# Mutations in a minibinder against a Georgenia Asp23/Gls24 family protein

The target is an Asp23/Gls24 family envelope stress response protein from Georgenia.

Target sequence: MAEQRGAVRVTDRVVERIARTAVLQVDGVAPEGSTTGAIGGALGRTYPRVDCTVAGDHVRVSVEIEMLWPASAARVAREVQEAVADQLGRYAGLRADTVHVLVARVAAAAQEPRRVQ

Starting binder sequence: HGPLHAFARKEGNKLNIRLMESPKDFNNPLAYVIIDLGTSKILESGKVSQEELEKYPSKEKINEFLETVFEVFGLSEENREIIKKIFLQ

Predicted structure:
Amino acid sequence: MAEQRGAVRVTDRVVERIARTAVLQVDGVAPEGSTTGAIGGALGRTYPRVDCTVAGDHVRVSVEIEMLWPASAARVAREVQEAVADQLGRYAGLRADTVHVLVARVAAAAQEPRRVQ
Amino acid sequence: HGPLHAFARKEGNKLNIRLMESPKDFNNPLAYVIIDLGTSKILESGKVSQEELEKYPSKEKINEFLETVFEVFGLSEENREIIKKIFLQ
Repeated sequence: MAEQRGAVRVTDRVVERIARTAVLQVDGVAPEGSTTGAIGGALGRTYPRVDCTVAGDHVRVSVEIEMLWPASAARVAREVQEAVADQLGRYAGLRADTVHVLVARVAAAAQEPRRVQ
Repeated sequence: HGPLHAFARKEGNKLNIRLMESPKDFNNPLAYVIIDLGTSKILESGKVSQEELEKYPSKEKINEFLETVFEVFGLSEENREIIKKIFLQ
């Protein structure tokens, strides 16, 4: 069993933390423990989920998010990709050649339009 | 009535879409479907009466949410039609 895939180190938790923080700063991404996406503990999943694979000074990132409707899926995904790449470059010195964003959950509290009258 | 909560989650080929009064009501939704996107088979579905659903946001808002879900998960036209039938009819 290969104990090390590329330059995997103790800092992997730090890399994932940087990426998760970047994801959470994007408007339209549900915060951890969001009440609109919080389905008791029965579902077991909290978002965002981040998986980083570091090789040398490069990183492949996979992110699963809960998106807050009515935010645009295209905008949210693009901004997540950009924020993750920027933050990993800035704070970890890593090139994020691939930032894959999967919207795993879409949640909304339907907001009533203002009533006429 | 307050806002209607909506939820959609894809796990593998299974898509679970639910309309609820509250996140706490995940197991007691106003309307839901669980569908296998690969076979287009409804695995489970349910819906309260149309009269009861009309106490909440219009079908327009539900349709807008569904269109987002269809786009996000890249659903086939067949699967979109099946889902629309459950929630909008």

No experimental measurements are used, and all structures and binding effects are computational predictions.

## A8F

The first mutant replaces Ala8, in the binder's first strand, with phenylalanine. The starting design, which is the initial reference, has no reliably modelled binding position, so Ala8 has no assignable contacts. The mutant underperforms in silico and is dropped. Its placement is equally uncertain, leaving no structural explanation.

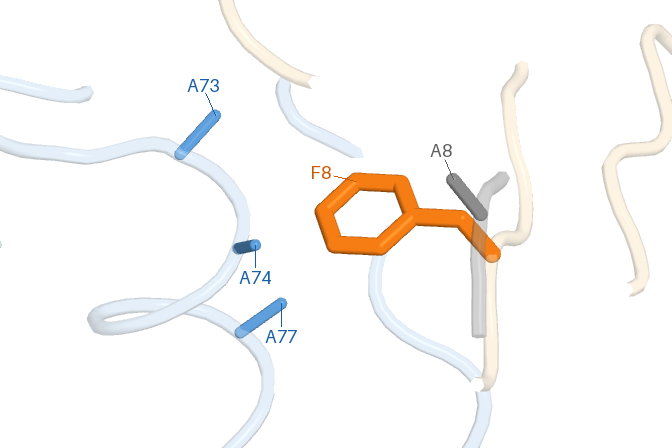
A8F with target Ala73, Ala74 and Ala77, the old binder overlaid on the new pose (old side chain gray, new one orange, target residues blue). These views use one predicted model apiece and draw its polar contacts as dashes; the description keeps to bonds found in a majority of the models.

## R9E

The neighboring binder residue, Arg9, also without assignable contacts, becomes glutamate. Predicted affinity rises, and this mutant becomes the reference. The binder now takes a defined position, with Glu9 lying against target Arg105 and forming a salt bridge to it. Reversing the charge probably turns a repulsion into an attraction.

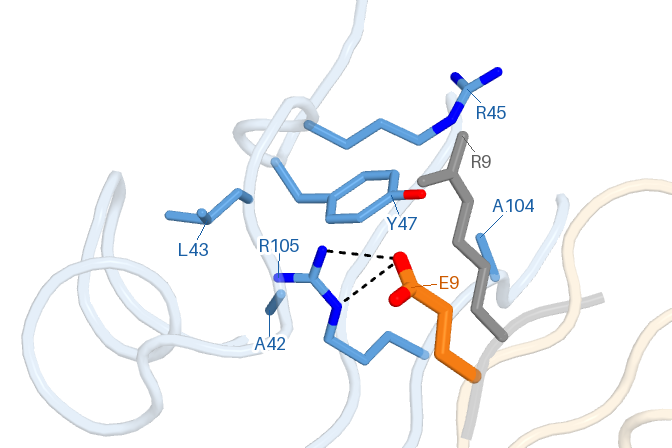
R9E with target Leu43, Arg45, Tyr47 and Arg105.

## H1Y and A8W

Tyrosine replaces the binder's N-terminal His1, which has no persistent target contact, and tryptophan replaces Ala8, whose backbone hydrogen-bonds to that of target Val106. The pair is predicted to destabilize the complex severely and is discarded. No dependable binding position remains. A large ring may disturb the strand pairing, although H1Y could also contribute.

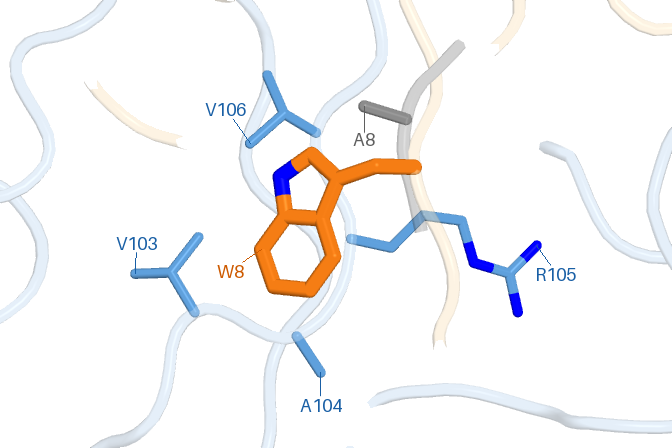
A8W with target Val103, Ala104, Arg105 and Val106.

## A8P and P23E

Binder Ala8, paired with target Val106, becomes proline, while Pro23, in a loop that grazes target Ala38, becomes glutamate. This mutant scores below the reference and is not kept.

Pro8 retains a backbone hydrogen bond to Val106 and packs against it, and Glu23 meets target Ile39. Binder Phe7, Phe26 and Phe65 gain contacts with target Ala107, Leu43 and Ala108, respectively. These gains do not explain the result. Proline lacks an amide hydrogen and may suit the strand poorly, but its effect is not isolated.

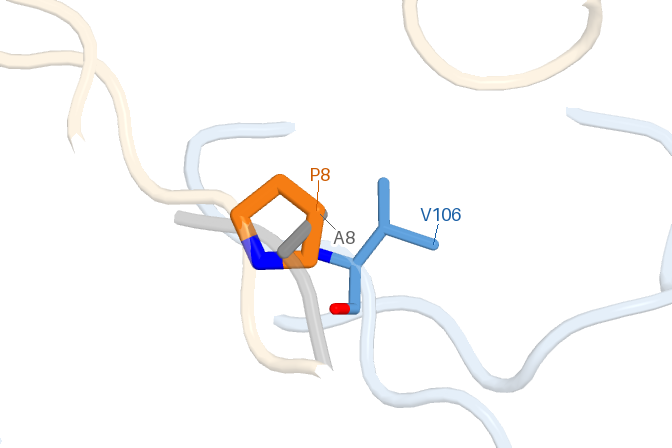
A8P with target Val106.

## F7I and F26M

Two binder phenylalanines change together. Phe7, in the first strand against target Thr35, Ile39 and Arg105, becomes isoleucine, and Phe26, in a loop against Ile39, becomes methionine. The combination is predicted to improve binding, and both mutations are carried forward.

Ile7 keeps only the Arg105 contact, Met26 covers target Gly37 and Ile39, and binder Glu64 now reaches target Trp69. Isoleucine favors strands and flexible methionine may adapt to the target loop, but neither can be credited alone.

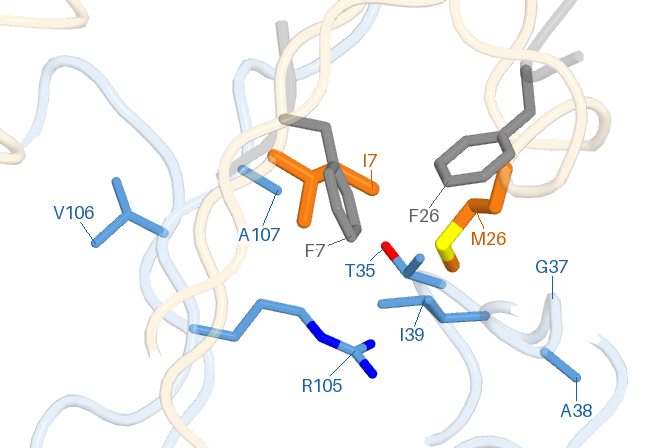
F7I and F26M with target Thr35, Gly37, Ile39 and Arg105.

## R18L and F65L

Leucine replaces both Arg18, which brushes target Ile39 from the binder's second strand, and Phe65, which rests on target Trp69, Val106, Ala107 and Ala108 from its second helix. Predicted affinity falls, and the reference stands. Leu18 only skims target Leu43, while Leu65 retains just Trp69. The reduced coverage at position 65 is the likelier cause, since leucine cannot span as much surface as an aromatic ring.

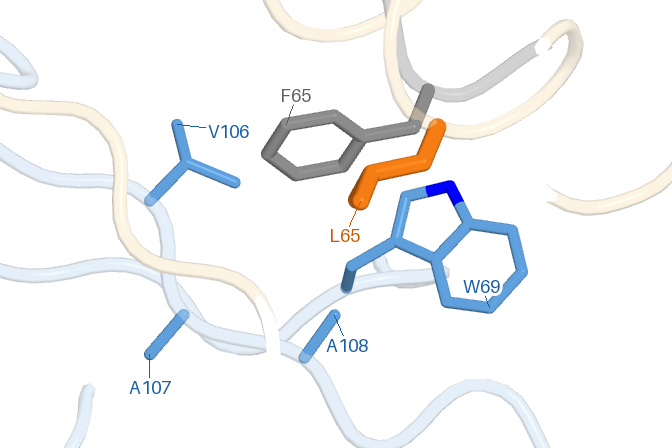
F65L with target Trp69, Val106, Ala107 and Ala108.

## M26F and N27D

Binder Met26, which contacts target Gly37 and Ile39, reverts to phenylalanine, and Asn27, marginally in contact with target Ala38, becomes aspartate. The mutant scores about level with the reference and is not adopted. Phe26 lies along target Ile39, Gly40 and Gly41, while Asp27 has no lasting contact. This target loop appears to accept either hydrophobic side chain, unless the two mutations offset each other.

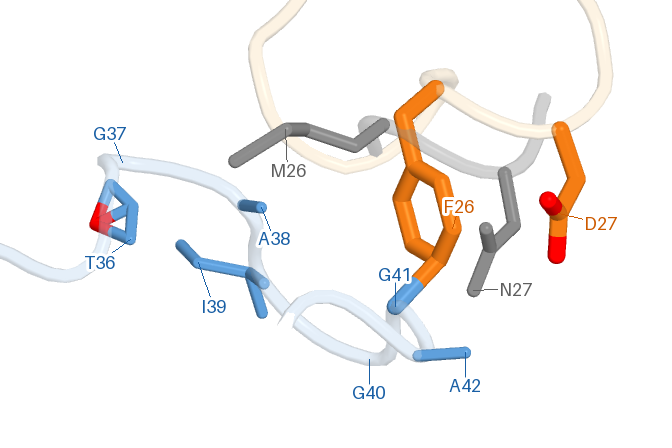
M26F and N27D with target Gly37, Ala38, Ile39, Gly40 and Gly41.

## H5E

Glutamate replaces His5, which sits early in the binder's first strand and lightly touches target Ala108 and Ala110. Predicted binding is essentially unchanged, so histidine stays. Glu5 packs against Ala110, and binder Glu9 and Met26 add contacts with target Tyr47 and Ala38, respectively. Alanine offers no partner for the new charge, which may be why it brings no benefit.

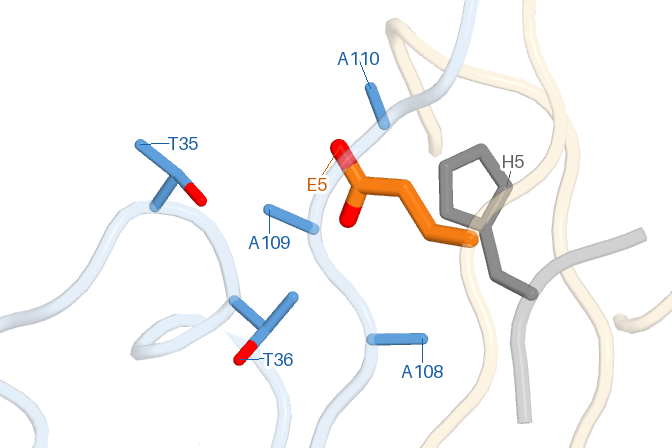
H5E with target Ala108, Ala109 and Ala110.

## F65Q

Binder Phe65, which spans target Trp69 and Val106 through Ala108, is changed alone to glutamine. The mutation is predicted to impair binding greatly and is rejected. The binder can no longer be placed reliably. A polar amide is probably a poor substitute for a ring on this nonpolar patch, consistent with the earlier mutant carrying F65L.

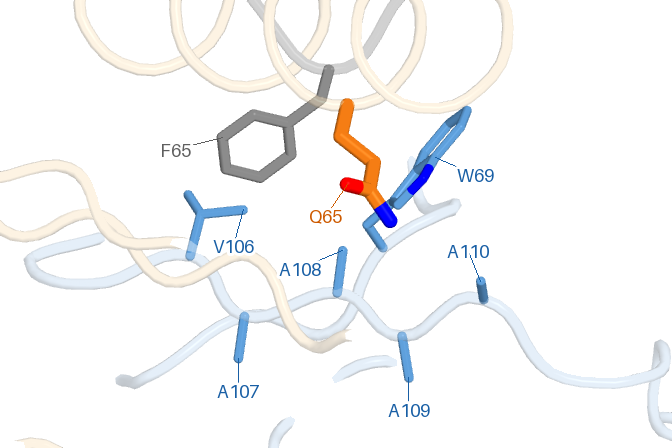
F65Q with target Trp69, Val106, Ala107 and Ala108.

## T68I and F73W

In the binder's second helix, isoleucine replaces Thr68, which hydrogen-bonds to and packs against target Trp69. Tryptophan replaces Phe73, which contacts target Ala104 and Val106. The mutant scores far below the reference, and neither mutation is kept. The model yields no well-defined complex. Loss of the threonine hydroxyl, crowding by the larger ring, or both could be responsible.

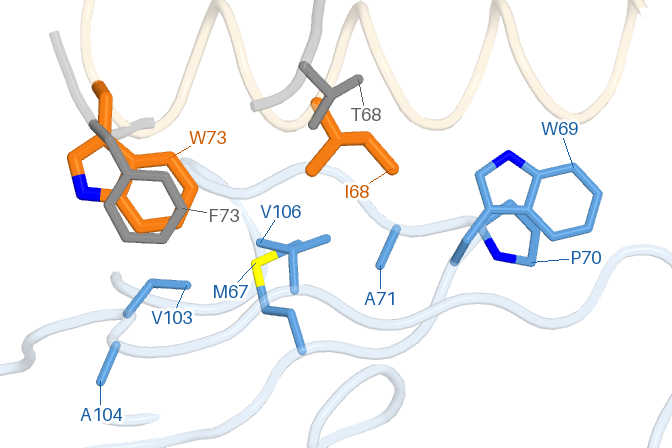
T68I and F73W with target Met67, Trp69, Ala104 and Val106.

## E9K

Lysine replaces binder Glu9, which hydrogen-bonds to target Tyr47 and both packs against and forms a salt bridge with target Arg105. Predicted affinity falls sharply, and glutamate is retained.

Lys9 lies against target Leu43 and Arg105 but makes neither polar interaction. The salt bridge from binder Glu11 to target Arg45 also disappears. A positive charge near these target arginines is probably unfavorable.

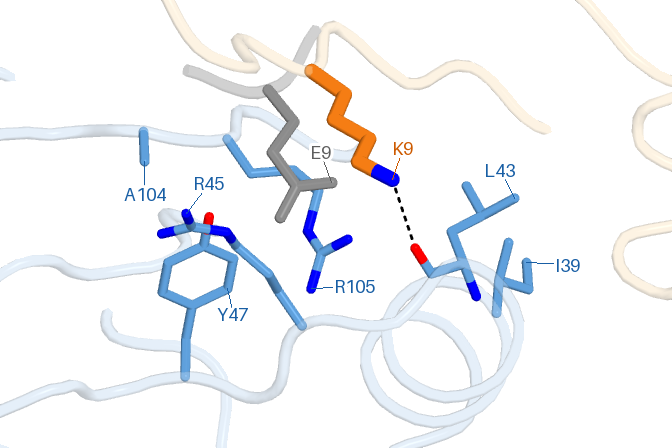
E9K with target Leu43, Arg45, Tyr47 and Arg105.

## T68K

Binder Thr68, the hydrogen-bonding partner of target Trp69, becomes lysine. This mutant underperforms the reference in silico and is set aside. Lys68 packs against target Met67 and Trp69, but the hydrogen bond is gone, as is the contact between binder Glu64 and Trp69. Extra reach apparently does not compensate for a short, well-placed hydroxyl.

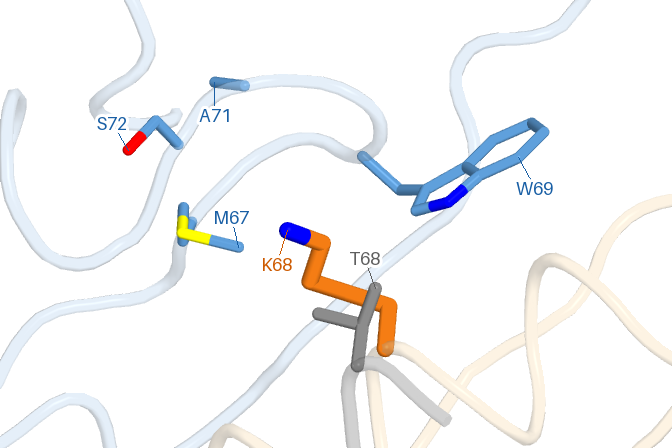
T68K with target Met67 and Trp69.

## N16D

Aspartate replaces Asn16, which rests on target Ile39 from the binder's second strand. The mutation is predicted to stabilize the complex and enters the reference. Asp16 has no consistent target contact in this model, although binder Glu9 gains packing against target Tyr47. The contacts offer little explanation, but added negative charge may complement the target's arginines at longer range.

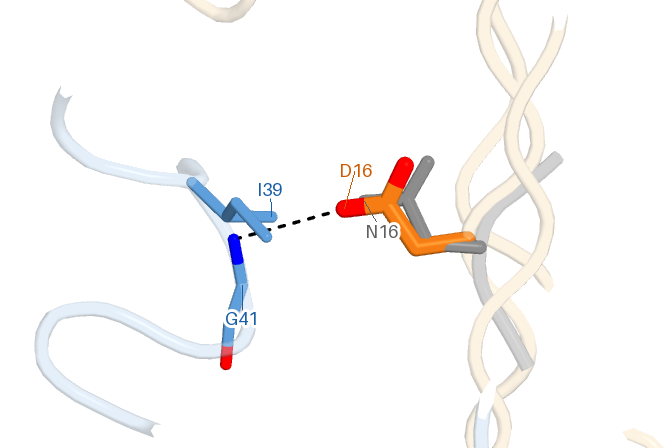
N16D with target Ile39 and Gly41.

## N27G and K61T

Binder Asn27, whose loop position lets it hydrogen-bond to the backbone of target Ala38, becomes glycine. Lys61, in the second helix and just touching target Trp69, becomes threonine. The mutant outperforms the reference in silico and replaces it.

Gly27 makes no regular contact, and Thr61 remains marginal. Binder Leu4 now packs against target Trp69 and Ala108, while binder Ile7 loses target Ala107 and binder Glu64 loses Trp69. The benefit may be indirect, through the seating of Leu4, and cannot be assigned to either mutation.

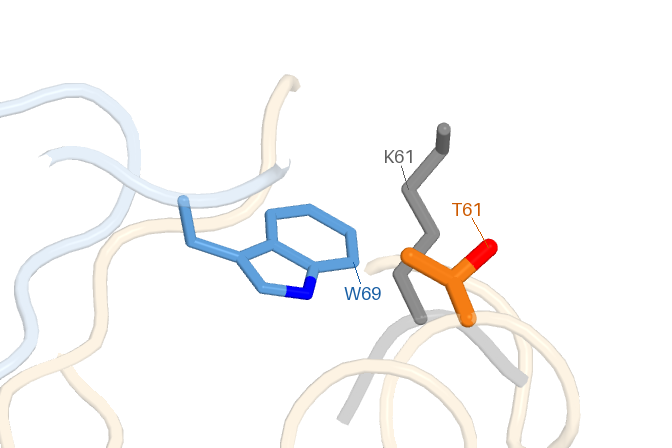
K61T with target Trp69.

## E9L and F73E

Leucine replaces binder Glu9, which packs against target Leu43 and Arg105, hydrogen-bonds to Tyr47 and forms the Arg105 salt bridge. Glutamate replaces binder Phe73, which covers target Ala104 and Val106. A large drop in predicted affinity follows, and the reference is unchanged.

Leu9 only grazes target Tyr47, Ala104 and Arg105, and Glu73 only grazes target Val103 and Ala104. Both may be mismatched, since one removes a charge from a polar site and the other brings a charge to a nonpolar one.

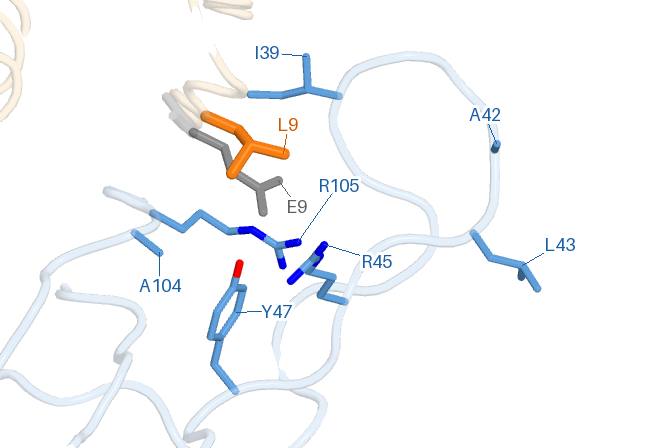
E9L with target Leu43, Tyr47, Ala104 and Arg105.

## E9R

Binder Glu9, partner to target Leu43, Tyr47 and Arg105, returns to the starting arginine. The reversion is predicted to destabilize the complex and is not kept. Arg9 still packs against Leu43 and Arg105, and binder Val69 gains a contact with target Val106. However, both polar interactions are lost and like charges now sit close together, supporting the electrostatic reading of R9E.

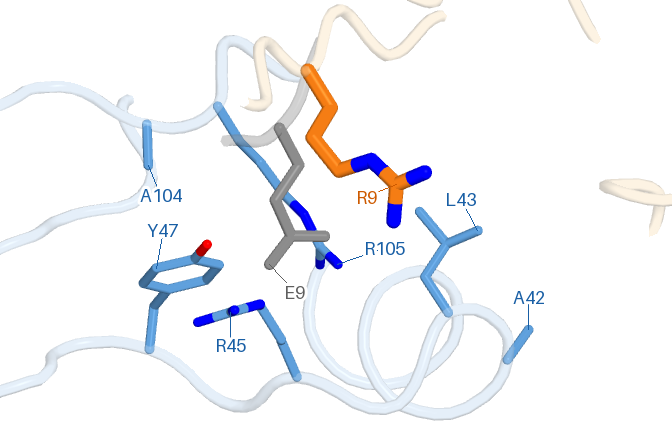
E9R with target Leu43, Arg45, Tyr47 and Arg105.

## E9V

Valine takes the place of binder Glu9 beside target Leu43, Tyr47 and Arg105. The mutant scores below the reference, so glutamate again stays. Val9 preserves packing against Leu43 and Arg105 without the salt bridge or hydrogen bond. Because valine introduces no repulsion, the result suggests that glutamate's polar interactions are valuable in themselves.

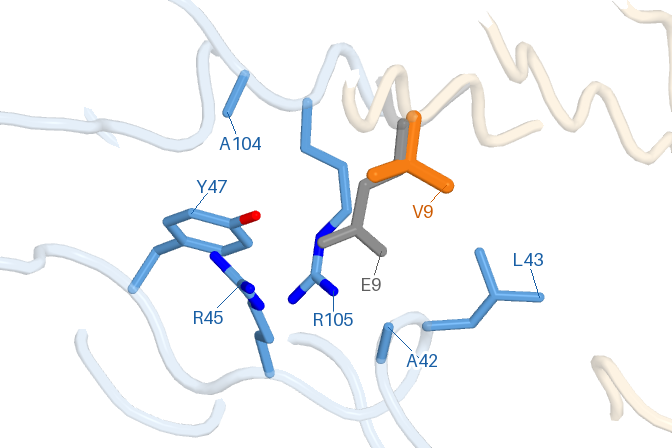
E9V with target Leu43, Tyr47 and Arg105.

## L4W and F73N

Tryptophan replaces Leu4, which contacts target Trp69 and Ala108 from the binder's N-terminal loop, and asparagine replaces binder Phe73 over target Ala104 and Val106. Predicted affinity holds roughly steady, and the pair is not adopted.

Trp4 keeps both contacts and adds packing and hydrogen bonds with target Ala110, including one between backbones. Asn73 has no stable contact, and binder Phe65 loses Val106. A gain at one site may cancel a loss at the other, but neither mutation is tested alone.

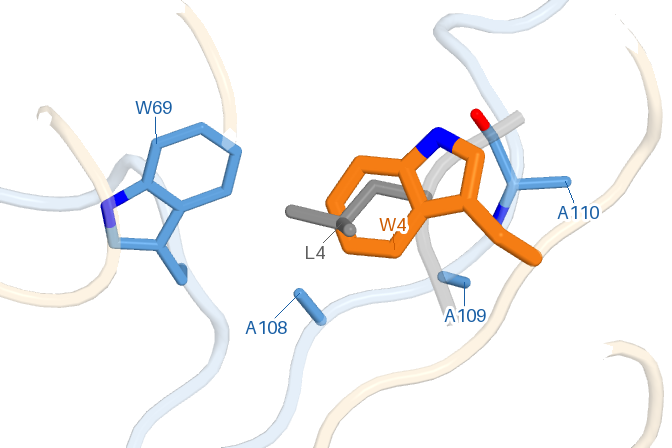
L4W with target Trp69, Ala108, Ala109 and Ala110.

## E9D and P23V

Aspartate shortens binder Glu9, which engages target Leu43, Tyr47 and Arg105, and valine replaces binder Pro23, here in slight contact with target Ala109. The mutant is predicted to impair binding substantially and is discarded.

The binder shifts on the target. Asp9 merely brushes target Ile39 and Arg45, Val23 has no sustained contact, and binder Ile7 loses target Thr35. Aspartate may be too short to reach glutamate's partners, although an effect of P23V cannot be excluded.

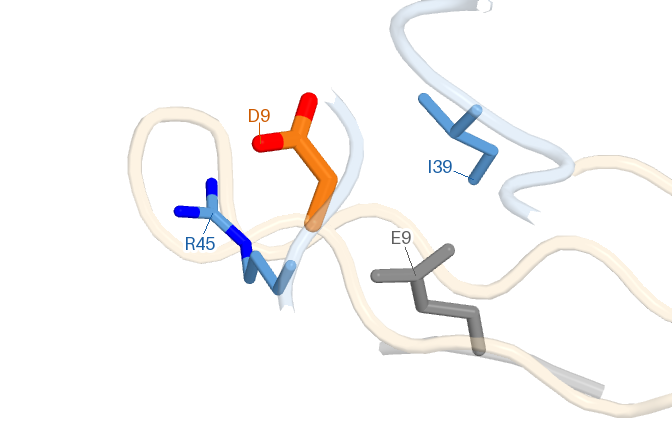
E9D with target Ile39 and Arg45, the old binder overlaid on the new pose.

## The resulting design and the target's preferences

The best design carries F7I, R9E, N16D, F26M, N27G and K61T. It scores far above the starting binder and has a confidently predicted interface.

Final binder sequence: HGPLHAIAEKEGNKLDIRLMESPKDMGNPLAYVIIDLGTSKILESGKVSQEELEKYPSKETINEFLETVFEVFGLSEENREIIKKIFLQ

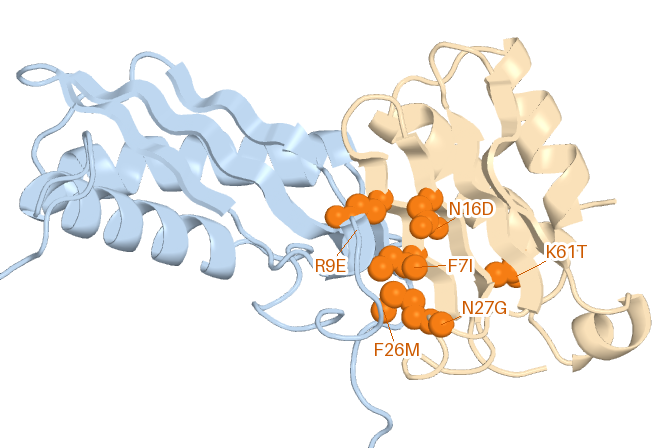
The whole final complex, with the target pale blue, the binder pale orange and side chains that differ from the start as orange spheres.

The predictions favor a binder strand paired with the target's own, with the backbones of binder Ala6, Ala8 and Lys10 hydrogen-bonded to target Ala108, Val106 and Ala104, respectively. Alanine is preferred at position 8, where every mutant carrying an aromatic residue or proline fares worse.

The clearest side-chain preference is glutamate at binder position 9, which reaches target Arg105 and Tyr47, while binder Glu11 pairs with target Arg45. Positive residues and valine are disfavored at position 9, and the leucine and aspartate mutants, each with a second mutation, also do poorly. Aspartate is favored over asparagine at binder position 16, which contacts target Leu43 in the final model.

Nonpolar packing completes the predicted interface. Binder Ile7 and Met26 cover target Thr35 and Leu43, and position 26 appears to tolerate phenylalanine. Binder Leu4 and Phe65 meet target Trp69 and Ala108, while binder Val72 and Phe73 flank target Val106, though the need for Phe73 is never isolated. Around target Trp69, the predictions favor a hydrogen-bonding threonine at binder position 68 and an aromatic ring at 65, and they argue against trading either for a long polar side chain.